A phenylalanine sits on a helix of the DUF2508 family protein from Evtepia, a few residues before a short loop leads into another helix. Its aromatic ring, the loop and a mix of greasy and charged side chains nearby formed the site for the nanobody (VHH) followed here. All structures and outcomes were predicted by computer, and none came from an experiment.

Target sequence: MAKSSPPTQAQSLRRHLEETSRDLAAAQAGFDQTADRDLLEYYLYEISALRAKHTYLLRQMKSLETEATS

Starting nanobody: QVQLQESGGGLVQPGGSLRLSCAASGSILSYNLLGWYRQAPGKQREQVATIGSRSKTNYADSVKGRFTISRDNAKNTVYLQMNSLKPEDTAVYYCNAFRATRRGRRDDSWGQGTQVTVSS

Residues are numbered sequentially along each chain, with no antibody numbering scheme. In the starting model, the binder's CDR1 touched that phenylalanine, the target's Phe31, while CDR2 lay against Ala35 in the target's loop. CDR3 stretched along the target from Arg37 to Arg51, forming salt bridges with Arg37 and Glu41. Each step changed the binder and was compared with the current lead, initially this starting design.

The first step, L33W/R102K/R106Y, scored below the current lead. The binder's Leu33 in CDR1 had packed against the target's Ala35, Arg37 and Leu40. In CDR3, Arg102 had touched the target's Gln28, and Arg106 had paired with its Glu41. The variant could not be placed reliably, so crowding by tryptophan and loss of the charge pair were only possible explanations.

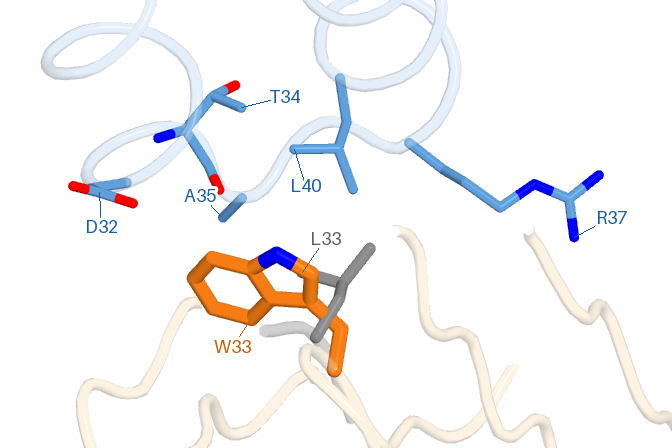
L33W near the target's Ala35, Arg37 and Leu40, with the old side chain gray, the new one orange and target residues blue. Each close-up shows one of several predicted models, with close polar atoms joined by dashes; the text follows the consensus of the predictions, so the two can differ.

N96F/R102H/D108Y, all in CDR3, also fell below the lead. The binder's Asn96 had grazed the target's Arg37, Asp108 had formed a salt bridge with it, and Arg102 had rested on Gln28. Putting two aromatic rings near Arg37 while removing its acidic partner may have been costly, but the model gave no trustworthy arrangement to confirm this.

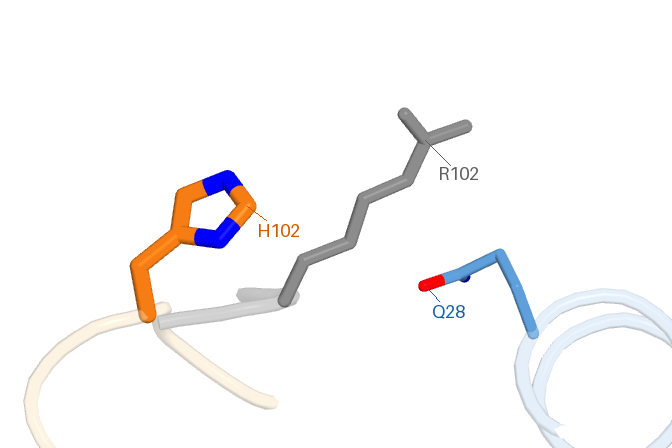
R102H beside the target's Gln28, with the variant laid onto the earlier design's pose.

N96G on its own scored below the lead. The binder's Asn96 had made only marginal contact with the target's Arg37, yet without it the predicted pose became uncertain. So light a contact did not explain the result, though glycine may have loosened the base of CDR3.

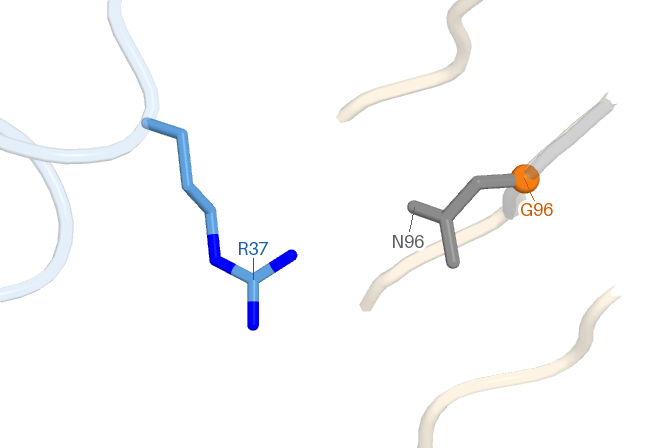
N96G near the target's Arg37, with the variant laid onto the earlier design's pose.

With A100V, the design came out about level with the lead, which was kept. The binder's Ala100 in CDR3 had packed against the target's Leu44. Valine is a reasonable neighbour for leucine, but its extra methyl groups brought no evident benefit, and its placement remained in doubt.

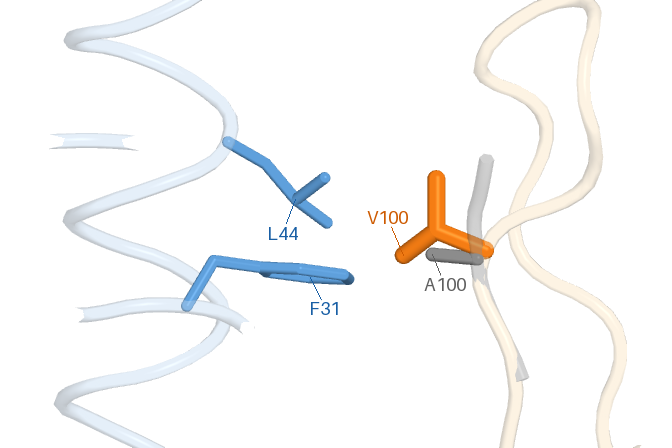
A100V with the target's Phe31 and Leu44, the variant laid onto the earlier design's pose.

L33I/F98W/A100L landed below the lead. The binder's Leu33 and CDR3 residue Phe98 had both leaned on the target's Arg37 and Leu40, with Ala100 against Leu44. All the replacements were hydrophobic, so the trouble may have been shape or added bulk. With no dependable pose, no single change could be blamed.

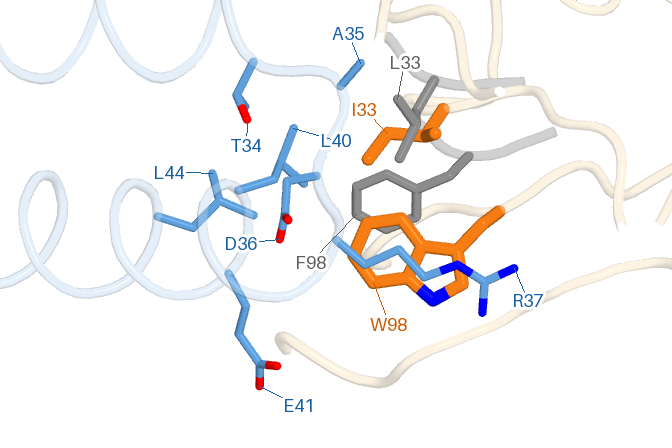
L33I and F98W near the target's Ala35, Arg37, Leu40 and Leu44.

T101Q scored much the same as the lead and was not adopted. The binder's Thr101 in CDR3 had just brushed the target's Leu44, and glutamine found no lasting partner. Phe98 gained contact with the target's Glu41, to no apparent advantage.

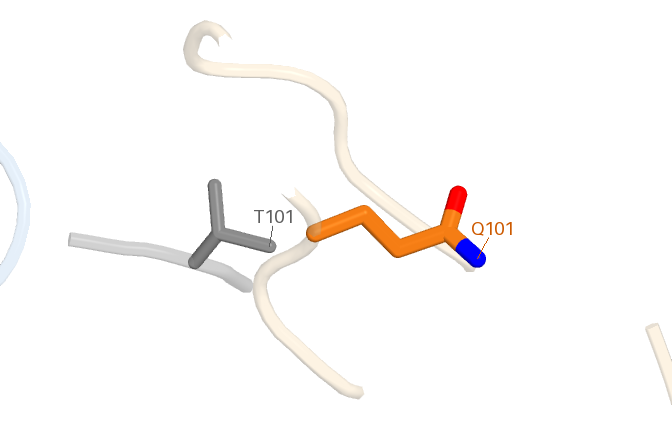
T101Q, with the old binder laid onto the new pose and no target residue close enough to draw.

T101F/R102K/R106K likewise finished roughly even, leaving the lead in place. The binder's Phe101 made no stable contact, and Lys102 lay against the target's Arg51 instead of Gln28. Lys106 preserved the salt bridge to the target's Glu41, as another positive side chain could, but gave up the packing on Leu44. Small gains and losses elsewhere seemed to cancel.

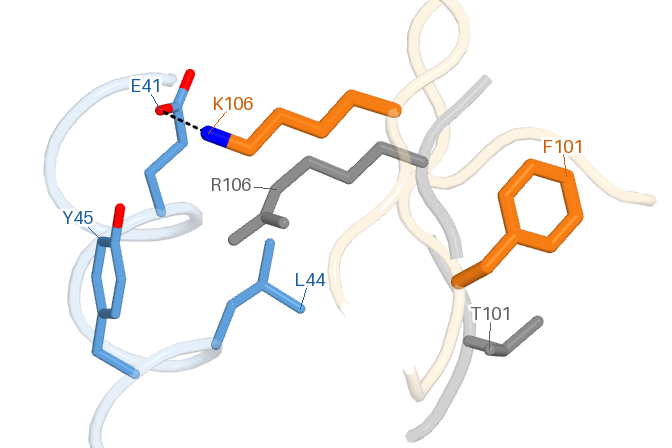
R106K and T101F near the target's Glu41, Leu44 and Tyr45.

The next step, N32M/N58T, scored below the lead. The binder's Asn32 in CDR1 had touched the target's Phe31, and Asn58 in CDR2 had touched Ala35. Methionine often packs well against an aromatic ring, but this complex was too uncertain to show whether it did, or which change hurt.

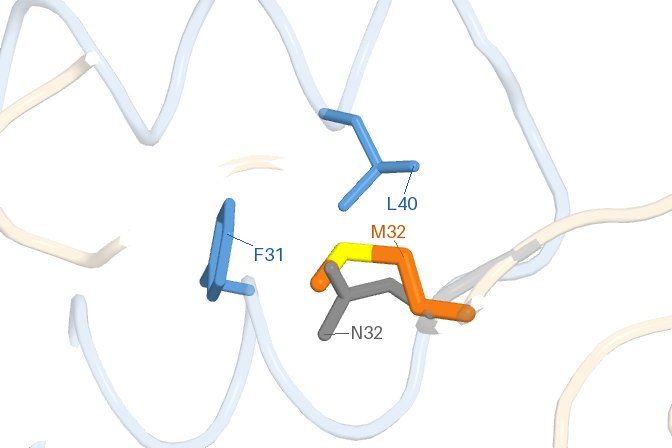
N32M near the target's Phe31 and Leu40.

R103S made little difference to the score, and the lead stayed. The binder's Arg103 in CDR3 had stood close to the target's Arg51, positive charge beside positive charge. Serine removed that pairing but made no steady contact of its own, while Arg106 slipped off the target's Leu44. Relieving the presumed repulsion was not enough here.

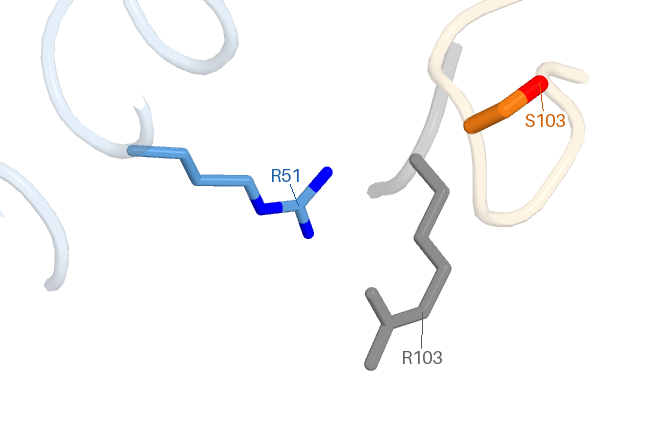
R103S near the target's Arg51.

T57I/N58F/R102Y scored far above the lead and replaced it. Where the binder's Arg102 had reached only the target's Gln28, Tyr102 packed against Gln28, Phe31 and Ile47, a largely nonpolar patch well suited to a flat ring. In CDR2, Phe58 covered the target's Ala35 and extended to Asp36, while Ile57 skimmed Ala35 as threonine had.

The binder's framework residue Gln47 also joined in, packing on the target's Arg37 and hydrogen bonding to the backbone of Ala35 and Arg37. The new rings plausibly secured both ends of the interface, although this step could not divide the credit among its changes.

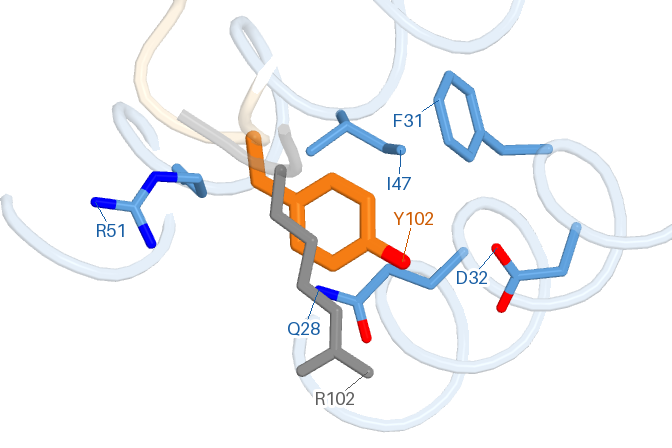
R102Y among the target's Gln28, Phe31, Asp32, Ile47 and Arg51.

S53R/I57G/R106H dropped below the new lead. The binder's Ser53 in CDR2 had touched the target's Asp32, Ile57 had grazed Ala35, and Arg106 had paired with Glu41, albeit near the like-charged Arg37. None of the replacements held a steady contact, even though arginine might have been expected to find Asp32. Binder Gln47 also lost part of its hold on the target, suggesting that the damage spread beyond the changed positions.

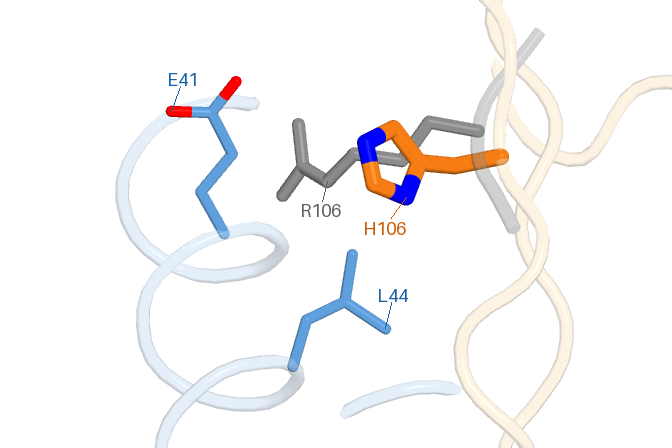
R106H near the target's Glu41 and Leu44.

R105I scored above the lead and was carried forward. The binder's Arg105 in CDR3 had lacked a consistent partner, whereas isoleucine lightly touched the target's Leu44. Around it, binder Ala100 gained contact with the target's Phe31, Tyr102 with Asp32, and Gln47 hydrogen bonded to Asp36, while a few CDR1, CDR2 and framework contacts lapsed. Trading an idle charge for a hydrophobic side chain may have helped CDR3 settle against the helices.

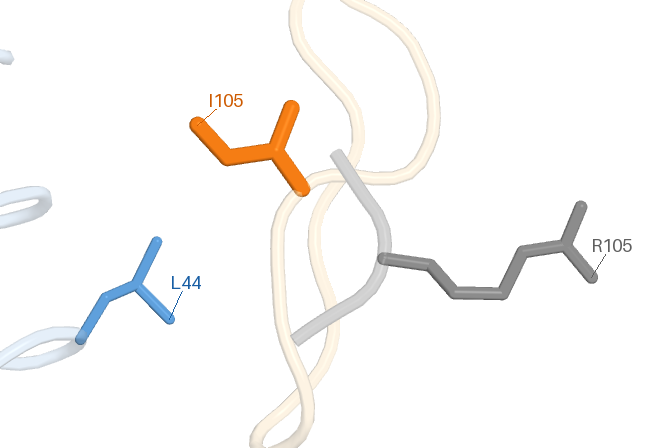
R105I beside the target's Leu44, with the old binder laid onto the new pose.

Y102E fell far below the lead. The binder's Tyr102 had packed on the target's Gln28, Phe31, Asp32 and Ile47 and hydrogen bonded to Asp32. Glutamate formed a salt bridge with Arg51 and a hydrogen bond to Gln28, but left the nonpolar patch. As a lone change, it showed how much rested on the tyrosine: attractive polar contacts apparently could not replace the burial of its ring.

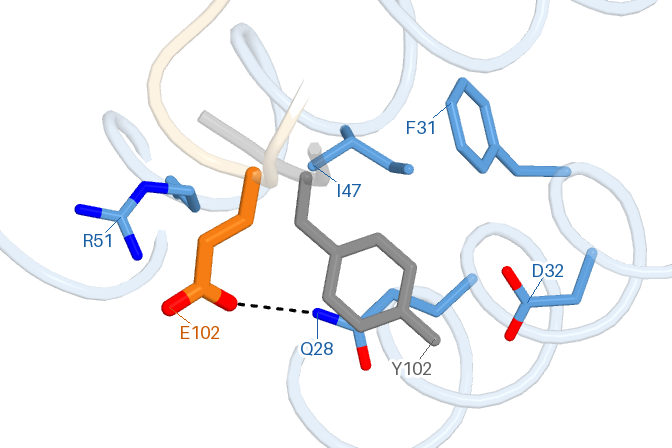
Y102E among the target's Gln28, Phe31, Asp32, Ile47 and Arg51.

L33M/Y102A/D108Y also scored far below the lead. It removed the binder's ring from the target's Phe31 and Ile47, took away the acidic partner of Arg37, and altered the residue packed on Ala35, Arg37 and Leu40. No convincing pose emerged. Losing Tyr102 was a likely contributor, given the previous step, but the other changes may have added to the cost.

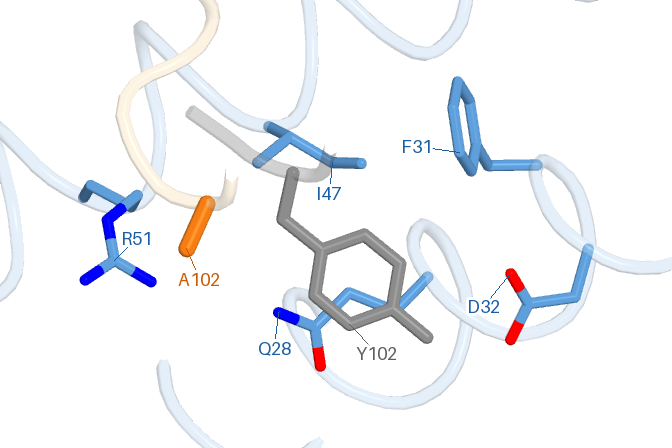
Y102A with the target's Gln28, Phe31, Asp32, Ile47 and Arg51.

L33N/R103S came in above the lead and took its place. The binder's Ser103 hydrogen bonded to the target's Arg51, where arginine had pressed a like charge against it. Asn33 gave up most of leucine's packing and only brushed the target's Leu40, which binder Ala100 now contacted. Lys56 in CDR2 gained a hydrogen bond to the target's Gln33. Since R103S had been neutral in the starting design, the gain could have come from Asn33, from serine in its new surroundings, or from both.

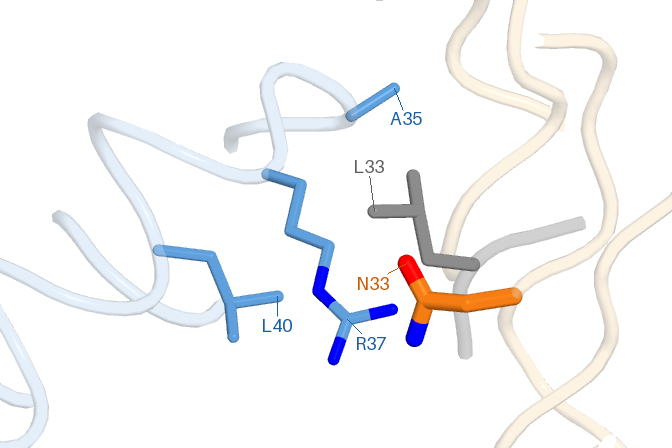
L33N near the target's Ala35, Arg37 and Leu40.

A100E/G104S, both in CDR3, scored far below that lead. The binder's Ala100 had nestled against the target's Phe31 and Leu40, whereas glutamate lay on Leu44. Ser104 lost glycine's faint touch on Leu44, and Ile105 came away from Leu40 and Glu41. A carboxylate was probably a poor fit for these greasy surroundings, though replacing glycine may also have restricted the loop.

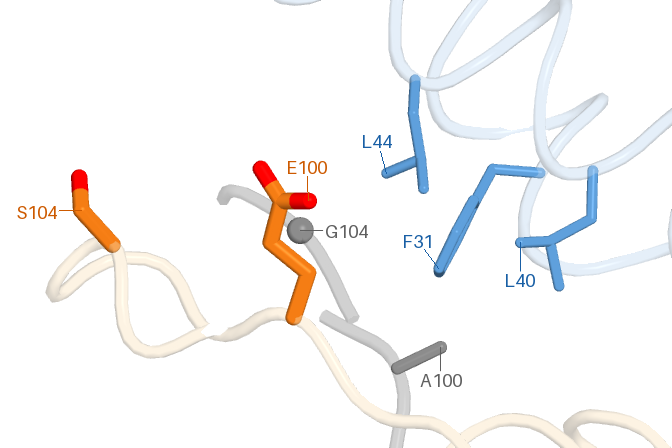
A100E and G104S near the target's Phe31, Leu40 and Leu44.

T101L ended far below the lead as well. The binder's Thr101 had only grazed the target's Phe31 and Leu44, and leucine held neither. Binder Ala100 and Ile105 both lost the target's Leu40, and Tyr102 lost its packing on Asp32, despite new contacts from Asn33 and Ser53. Glutamine and phenylalanine had been tolerated here earlier, so threonine may have mattered for loop shape only once CDR3 had its newer contacts.

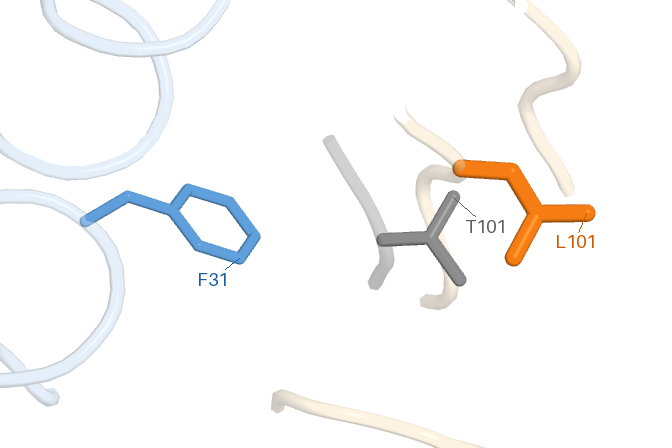
T101L near the target's Phe31.

F58W/Y102I scored far below the lead. The binder's Trp58 covered the target's Ala35 and Asp36 as phenylalanine had. Ile102 still reached Gln28, Phe31 and Ile47, but lost the packing and hydrogen bond with Asp32. Binder Arg54 picked up a salt bridge to that aspartate, while Lys56 lost its hydrogen bond to the target's Gln33. Hydrophobicity alone seemed a poor substitute for tyrosine's ring and hydroxyl, although the tryptophan could have shared the blame.

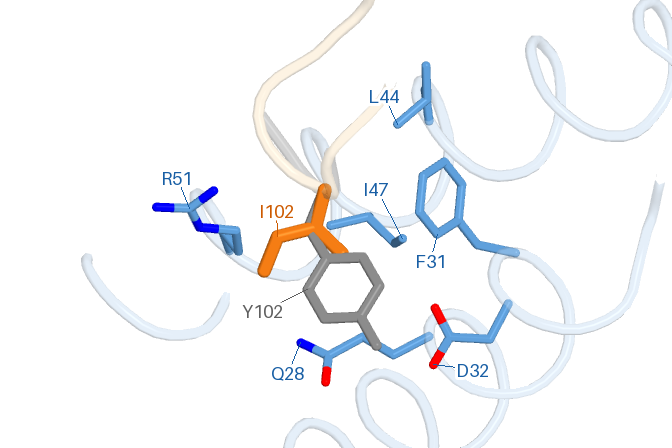
Y102I among the target's Gln28, Phe31, Asp32, Leu44, Ile47 and Arg51.

The best design overall therefore carried L33N/T57I/N58F/R102Y/R103S/R105I. It scored far above the start, and its interface was predicted with confidence.

Final nanobody: QVQLQESGGGLVQPGGSLRLSCAASGSILSYNNLGWYRQAPGKQREQVATIGSRSKIFYADSVKGRFTISRDNAKNTVYLQMNSLKPEDTAVYYCNAFRATYSGIRDDSWGQGTQVTVSS

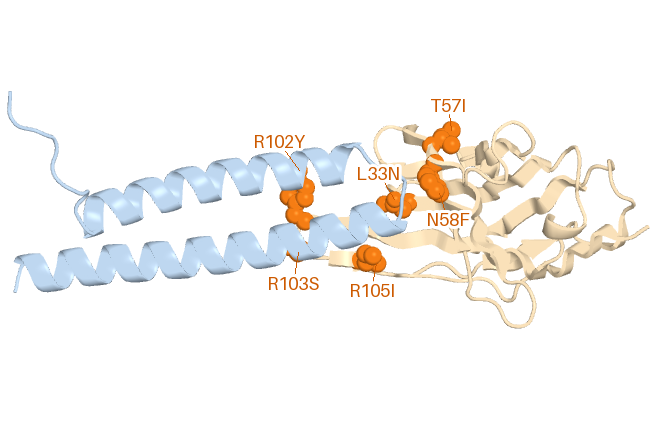
The whole final complex, with the target pale blue, the binder pale orange and side chains that differ from the start as orange spheres.

Above all, the predictions favored a tyrosine at binder position 102, with its ring against the target's Gln28, Phe31 and Ile47 and a hydrogen bond to Asp32. Around it, they favored a small nonpolar Ala100 against the target's Phe31 and Leu40, a hydrophobic Ile105 along Leu40, Glu41 and Leu44, and a neutral, polar Ser103 facing Arg51.

At the target's loop, the favored binder laid an aromatic Phe58 over Ala35 and Asp36, with hydrogen bonds from Thr50 to the Ala35 backbone, Lys56 to Gln33, and framework Gln47 to Asp36 and the Arg37 backbone. The target's Arg37 side chain was met by the binder's acidic Asp108, polar Asn96 and aromatic Phe98. Position 33 did not need to be hydrophobic.

The clearest predicted liabilities were glutamate at binder position 102, leucine at 101 in the improved loop and glycine at 96. Evidence from combined changes also argued, less firmly, against alanine or isoleucine at 102, a charge at 100 and removal of the acid at 108. The models favored covering the target's nonpolar patch with closely fitting side chains and preserving the CDR3 shape that held them there.